A binder for RsmD, a bacterial 16S rRNA (guanine(966)-N(2))-methyltransferase, faces a chemically mixed site that spans helices, strands and loops. Aliphatic and aromatic side chains lie among amides, acids and bases. Covering the nonpolar patches also risks stripping water from polar groups, which then need new partners.

Target sequence: MRVVSGKYRGKKLLSPIDEKTRPTSDKVKESLFNIIGNYISDAVCLDLFSGSGALGIEAISRGAKKVVFNDLNKNSIRIIKDNLASLKNIETEYQVYNLDYLDFLKQTKEKYDVVFLDPPYAKKIHEEIIKYMQEKDLLNQVSIIAIETDVNDTIENKNYSFYKEYKYGTIKLTVLRIEK

The starting binder is a 75-residue helical miniprotein, with helices 1 and 2 facing the site.

Starting sequence: SRRRRARRIQREVFLEFLDLSAELSNESFERAQQRFSAIFRARAAEIRDLSPPELPREMERIVRELVAEARRAEQ

Predicted complex (target, then binder):
Amino acid sequence: MRVVSGKYRGKKLLSPIDEKTRPTSDKVKESLFNIIGNYISDAVCLDLFSGSGALGIEAISRGAKKVVFNDLNKNSIRIIKDNLASLKNIETEYQVYNLDYLDFLKQTKEKYDVVFLDPPYAKKIHEEIIKYMQEKDLLNQVSIIAIETDVNDTIENKNYSFYKEYKYGTIKLTVLRIEK
Amino acid sequence: SRRRRARRIQREVFLEFLDLSAELSNESFERAQQRFSAIFRARAAEIRDLSPPELPREMERIVRELVAEARRAEQ
Repeated sequence: MRVVSGKYRGKKLLSPIDEKTRPTSDKVKESLFNIIGNYISDAVCLDLFSGSGALGIEAISRGAKKVVFNDLNKNSIRIIKDNLASLKNIETEYQVYNLDYLDFLKQTKEKYDVVFLDPPYAKKIHEEIIKYMQEKDLLNQVSIIAIETDVNDTIENKNYSFYKEYKYGTIKLTVLRIEK
Repeated sequence: SRRRRARRIQREVFLEFLDLSAELSNESFERAQQRFSAIFRARAAEIRDLSPPELPREMERIVRELVAEARRAEQ
């Protein structure tokens, strides 16, 4: 997997073994950042289920103000840190956490402009996460949420000022906007 | 700074693009977004370095026309 654009364009990233079984790689990332890339500059971003950190690192490459990475898997955290260490002169502030997603959300003090949600399960926890973040005031005045799910998963509440779904085989990318 | 101001303009104009384009079909949105990105890239130096006083309003007008054209093409 490679950084698509920005300061680190073309850098090769280390990938976990389980990324070989995930179909969503470079095409989903490229499509997502084609959609939201103009909002990333100077944004505070959360990569809540980071994996290799590919999404958060793309945000770094595109000039995010701050990127927070979280993943439950310690091997993923090591890979994230190795990938970050391979990037020279990072101007973006970043933090890396190794927590369960709910424990992380309970402790974070940031307000986010962009949130990447790619949970490892087919369970429909993404709407619960969004609701929690709204209730706990973890989103800035205008926020973009990018959700990766199984193509058959449904998002029941579609009442957003921007809502679009994009299908890539068995994977669905949902991009939505939340306003306070 | 000039960089911070340019980034704020970029984000504000993009948010307006999202608002205006929300009801477009996915196909029309993708085409409009590609055109928005190309226009923004072509004017990147003006936005970053010079930021003329009228540029934010001009970019907003361009975005409104781009989305209006896309809507007409769907009808």

All structures and binding effects here come from a prediction model and are plausible estimates, not measurements. Every swap is in the binder, and each design is compared with its parent, the best design up to that point.

## Design 1: Q10R/S37N/F40Y

Binder Q10 and S37 hydrogen-bond to target N38, while binder F40 makes no lasting contact. The combination is predicted to be neutral, and the parent stays. The new R10 and N37 still bond to target N38, N37 also reaches the backbone of target N34, and Y40 only grazes the site. Exchanging one hydrogen-bond donor for another may leave the balance much as it was.

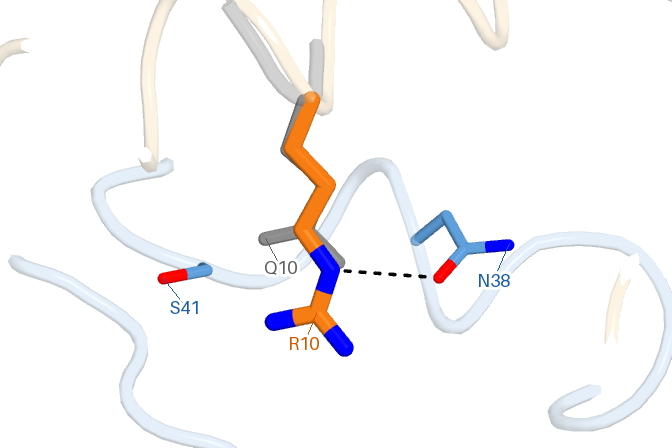
Q10R near target N38 and S41, with the old side chain in gray, the new one in orange and target residues in blue. Here and below, any dashes link polar atoms that lie close in one sampled model; a bond that most other predictions lack is treated as absent in the text.

## Design 2: R7A/Q10R/S37N

Binder R7 hydrogen-bonds to target S41 and rests against S41 and D42; binder Q10 and S37 bond to target N38. Predicted affinity increases greatly, and this design becomes the parent. A7 touches both loop residues without the hydrogen bond, R10 only brushes the target, and N37 bonds to target N38 and the N34 backbone. A small, helix-favoring alanine may fit the loop more easily. However, this design differs from design 1 at both positions 7 and 40, so R7A cannot take sole credit.

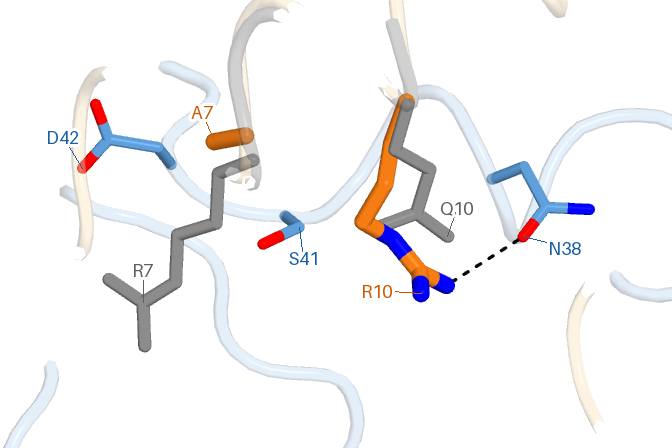
R7A and Q10R beside target N38, S41 and D42.

## Design 3: R10P/R11D

Binder R10 lightly touches target N38 and S41. Binder R11 lies against target Y39 and A43 and forms a salt bridge with D113. The pair is predicted to be strongly deleterious, and no reliable binding mode emerges. Proline probably disrupts helix 1, while aspartate would offer a negative charge to an acidic partner.

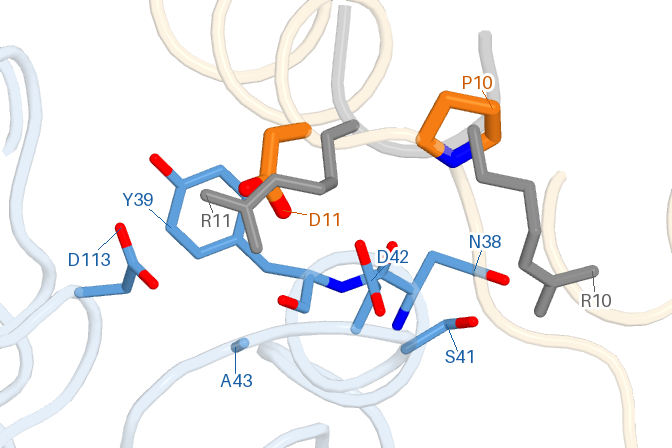
R10P/R11D laid onto the parent's pose, near target N38, Y39 and D113.

## Design 4: R11M/S25D/F40V

Besides replacing R11, the partner of target D113, this design changes binder S25, which skims target K164, and F40, which in this parent contacts target N38. Predicted affinity decreases sharply, and the binder's placement becomes uncertain. Methionine mimics arginine's nonpolar stem but cannot form a salt bridge, a plausible cost alongside the other swaps.

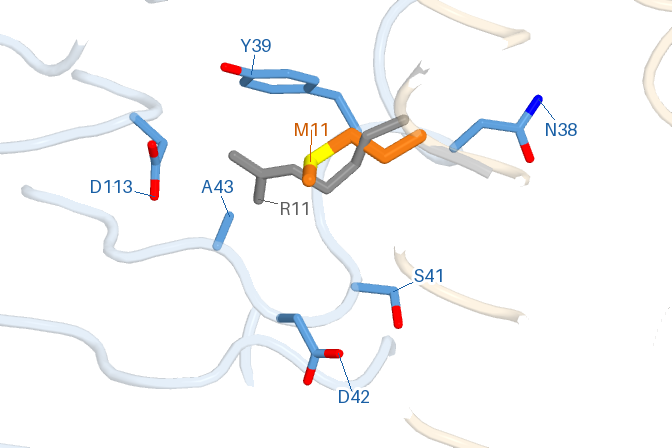
R11M near target Y39, A43 and D113.

## Design 5: F40Y/R41D/E74D

Binder F40 leans on target N38, whereas binder R41 and E74 have no regular partner. A large decrease in predicted affinity follows. None of the new residues holds a contact, and binder A22 loses its backbone hydrogen bond to target K164. The contacts explain little here, though aspartate's low helix propensity may matter.

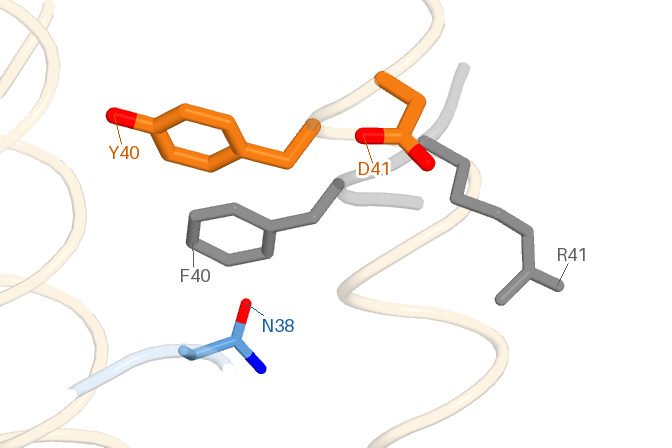
F40Y and R41D, shown with target N38.

## Design 6: R11P/L18R/F29I

Binder R11 pairs with target D113, L18 rests on target F162, and F29 covers target I35, F162 and K164. These swaps are predicted to be highly deleterious, leaving no trustworthy model of the complex. Likely causes include a proline within a helix, a charge on a nonpolar patch and the loss of an aromatic ring.

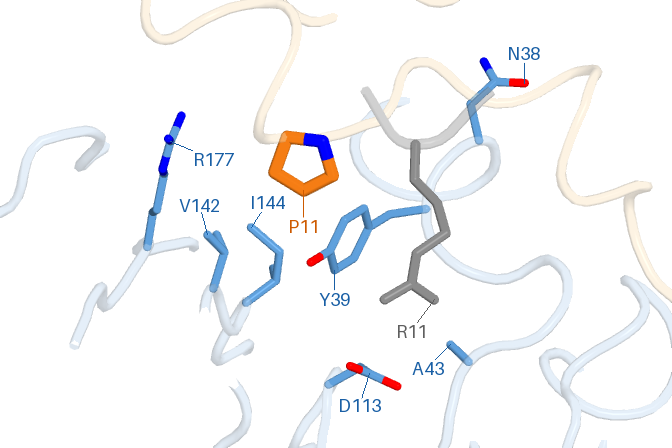
R11P superimposed on the parent's pose, near target Y39, A43 and D113.

## Design 7: R11K/F14M/F29S

Binder F14 nestles among target I35, I36, N38 and Y39, while R11 reaches target D113 and F29 meets target I35, F162 and K164. Predicted affinity decreases steeply, with no dependable docking. Lysine keeps the charge but lacks arginine's broad guanidinium group. Since two rings disappear as well, this is no clean test of lysine.

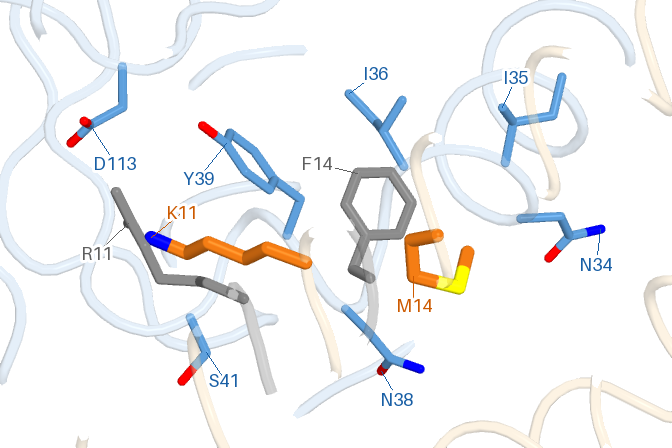
R11K and F14M near target I35, I36, N38, Y39 and D113.

## Design 8: R3N/R10Q/N26Q

Binder R3 has no steady partner, R10 grazes target N38 and S41, and N26 touches target Y166 while bonding to the E165 backbone. The set is predicted to be deleterious. Q10 regains its bond to target N38, and the longer Q26 bonds to the backbone of target K167 instead. Meanwhile binder R11 loses its salt bridge, and F29 leaves target F162. The new hydrogen bonds apparently do not repay these losses.

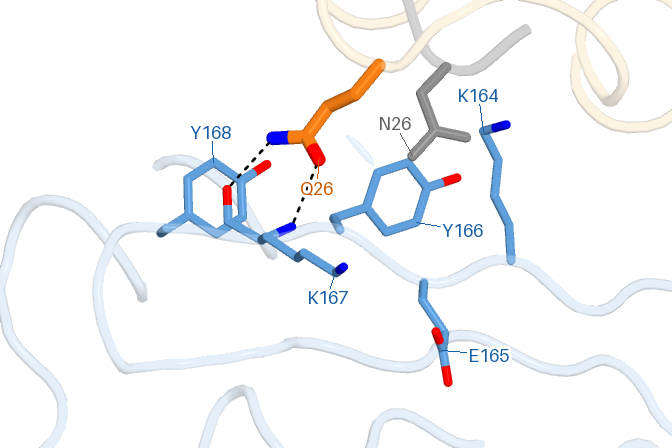
N26Q beside target residues K164 through Y168.

## Design 9: F14Y/F29K

Binder F14 sits among target I35, I36, N38 and Y39, and binder F29 against target I35, F162 and K164. The predicted effect is severely deleterious, and the model settles on no clear arrangement. Tyrosine may bury an unpaired hydroxyl, while lysine would bring a charge to a nonpolar patch beside target K164.

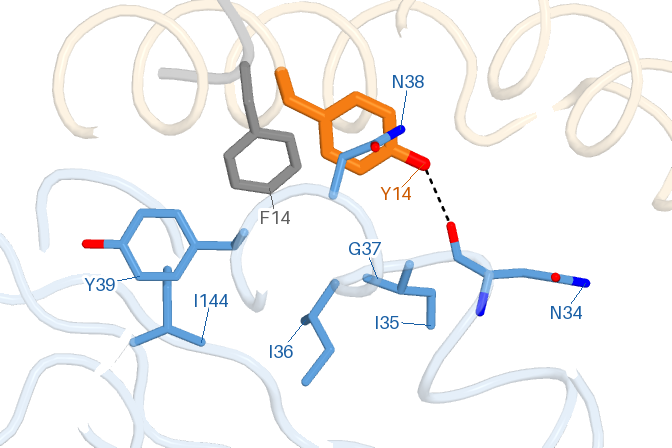
F14Y near target I35, I36, Y39 and I144.

## Design 10: R11H/F29L/F40A

The outgoing binder residues are R11, paired with target D113; F29, against target I35, F162 and K164; and F40, beside target N38. Predicted affinity decreases greatly, and the bound orientation is left in doubt. Histidine is shorter than arginine and mostly uncharged. Leucine stays hydrophobic but may not replace a flat ring.

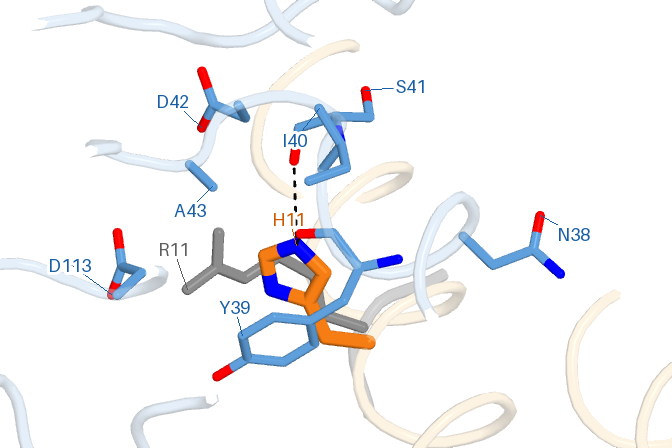
R11H near target Y39, A43 and D113.

## Design 11: F36N/N37I/A38E

Binder F36 contacts target N38, binder N37 hydrogen-bonds to target N38 and the N34 backbone, and binder A38 has no stable contact. Together the swaps are predicted to be strongly deleterious. Binder N36 and E38 find no partner, and I37 simply rests against target N34. Isoleucine cannot supply side-chain hydrogen bonds, so this polar spot is probably left less well satisfied.

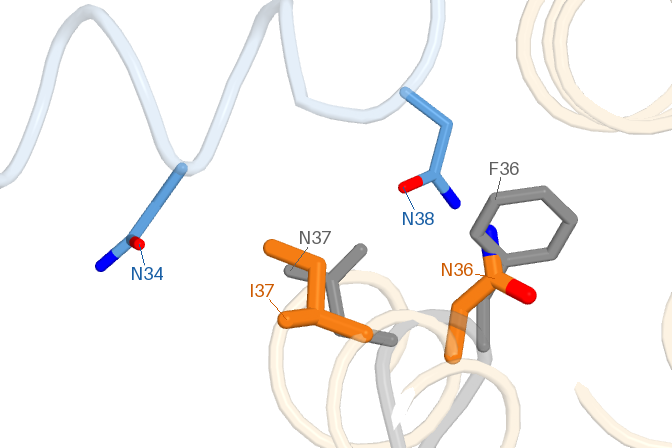
F36N and N37I beside target N34 and N38.

## Design 12: R3D/R4A/L18K

Binder R3 has no persistent contact, R4 brushes target D42, and L18 lies on target F162. There is a large decrease in predicted affinity, and no credible binding mode remains. Lysine would carry a charge onto a hydrophobic surface near target R177. Removing positive charge near target D42 may also contribute.

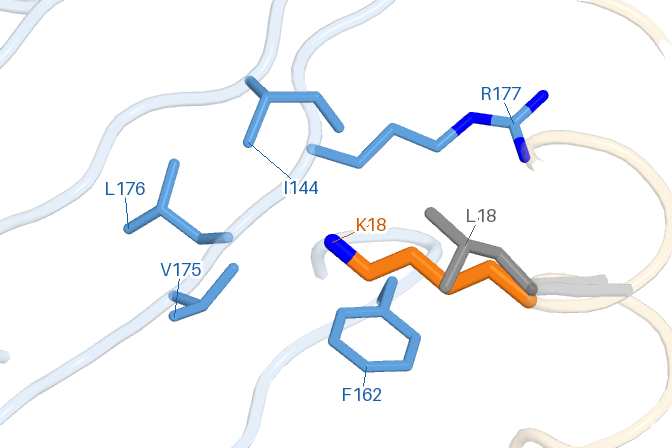
L18K overlaid on the parent's pose, near target I144, F162 and R177.

## Design 13: S21G/Q33M

Binder S21 just reaches target F162 and K164, and binder Q33 lies against target N34 and I35. The pair is predicted to be beneficial and is carried forward in a new parent. M33 contacts target I35, G21 skims K164, and binder N26 gains contact with target K164 and E165. Methionine plausibly suits an isoleucine neighbor better than an amide does, and glycine may allow a closer approach to the strand. Their shares cannot be separated.

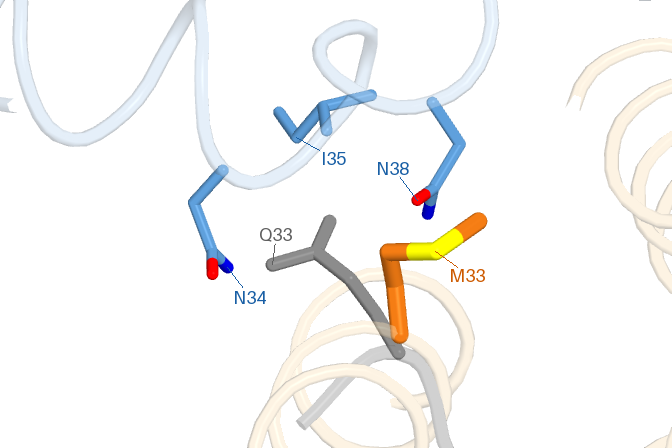
Q33M near target N34, I35 and N38.

## Design 14: L18P/A22G/F29I

In this parent, binder L18 contacts target F162 and R177, A22 makes a backbone hydrogen bond to target K164, and F29 rests on target F162 and K164. Predicted affinity decreases drastically, and the complex cannot be modelled with confidence. Proline and glycine probably loosen the end of helix 1, while isoleucine again removes the ring at position 29.

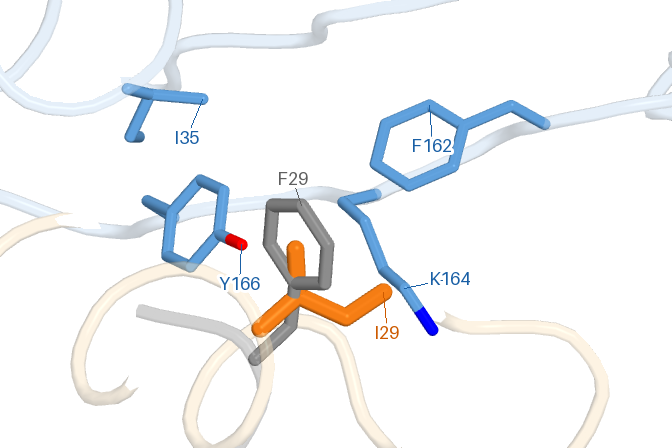
F29I placed on the parent's pose, near target I35, F162, K164 and Y166.

## Design 15: L15F/L18I

Binder L15 touches target Y39 and V142, and binder L18 touches target F162 and R177. These swaps are predicted to be highly deleterious. F15 and I18 keep the same neighbors, but binder R11 loses its links to target D113 and the Y39 backbone, and binder N37 loses a bond to target N34. A bulkier ring and a β-branched side chain may shift the helix enough to spoil polar contacts elsewhere.

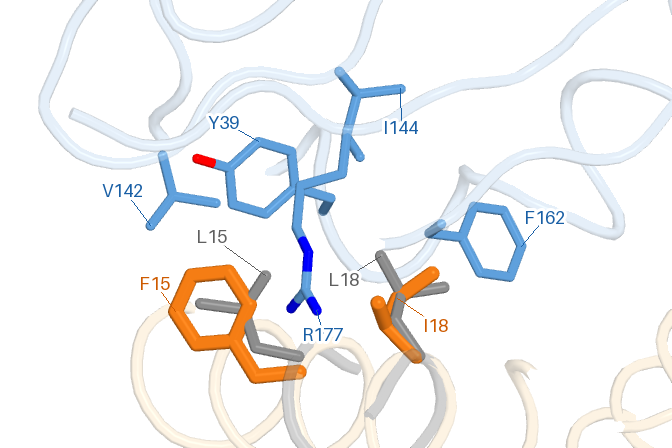
L15F and L18I against target Y39, V142, I144, F162 and R177.

## Design 16: E23G/P56K/E60Q

Binder E23, in the loop after helix 1, only grazes target K164; binder P56 and E60, in helix 3, have no steady target contact. Predicted affinity increases, and all three swaps pass into the new parent. G23 remains marginal to the site, and K56 and Q60 gain no partners, so contacts do not explain the gain. Glycine may ease the turn, or the helix 3 swaps may help the fold.

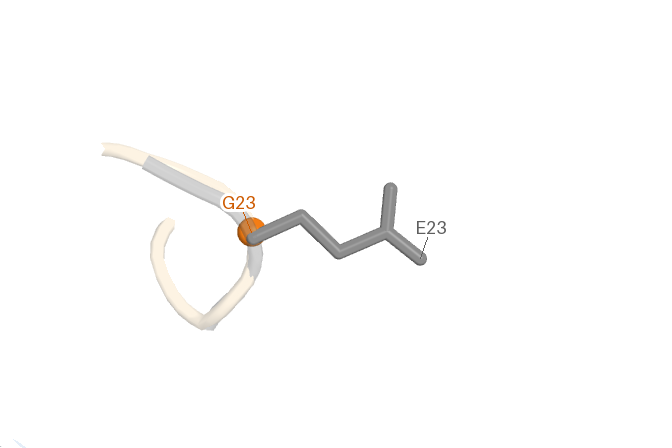
E23G, with no target residue close enough to be drawn.

## Design 17: R11Y/E30D

Binder R11 lies against target Y39 and A43, bonds to the Y39 backbone and pairs with D113. Binder E30 touches target Y166 and hydrogen-bonds to Y168. The change is predicted to be strongly deleterious, with no well-defined bound position. Tyrosine cannot make the salt bridge, and aspartate may be too short to reach target Y168.

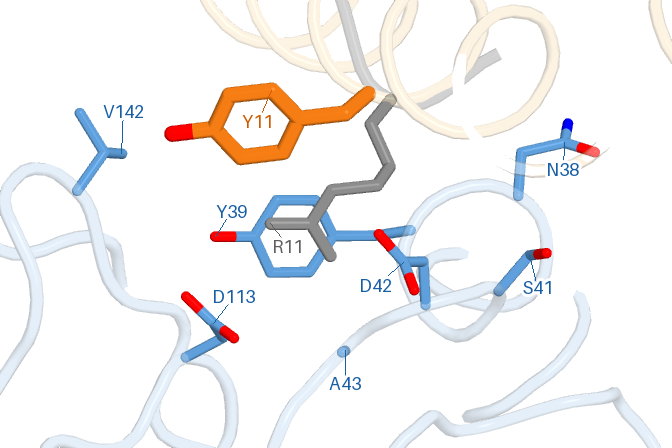
R11Y near target Y39, A43 and D113.

## What the site asks of a binder

Design 16 is the best overall. It carries R7A/Q10R/S21G/E23G/Q33M/S37N/P56K/E60Q, and its predicted affinity is far above that of the start, with a confidently modelled interface.

Final sequence: SRRRRAARIRREVFLEFLDLGAGLSNESFERAMQRFNAIFRARAAEIRDLSPPELKREMQRIVRELVAEARRAEQ

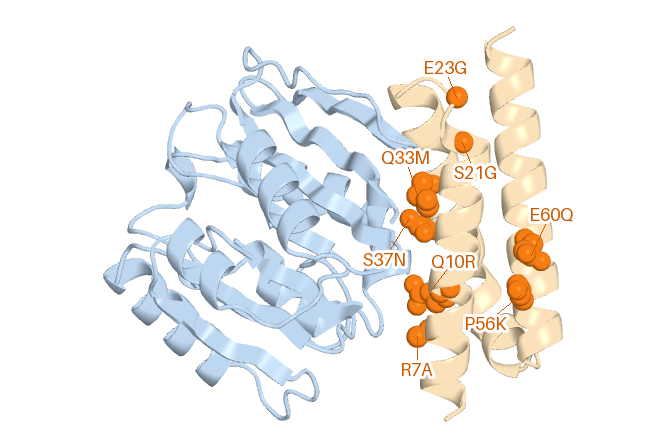
The final complex, with the target in pale blue, the binder in pale orange and side chains that differ from the start as orange spheres.

The predictions favor a nonpolar center, although every design combines swaps and no single effect is isolated. Binder F14 supplies a ring against target I36, Y39 and I144, and F29 another against target F162 and K164. Binder leucines 15 and 18 cover target Y39, V142 and F162, and M33 meets target I35.

Around this center, the predictions favor polar groups of the right reach. Binder R11 pairs with target D113, D19 with R177, and R3 with E91. Binder N37 bonds to target N34 and N38, and R10 to N38. Binder N26, E30 and the backbone at positions 22 and 24 engage the target strand from K164 to Y168. Small residues at binder positions 7, 21 and 23 accompany the predicted gains.

The changes to avoid are those seen in designs with lower predicted affinity: replacing binder R11, F14 or F29, putting charge at position 18, reshaping the two leucines, making position 37 nonpolar, or placing proline within helix 1.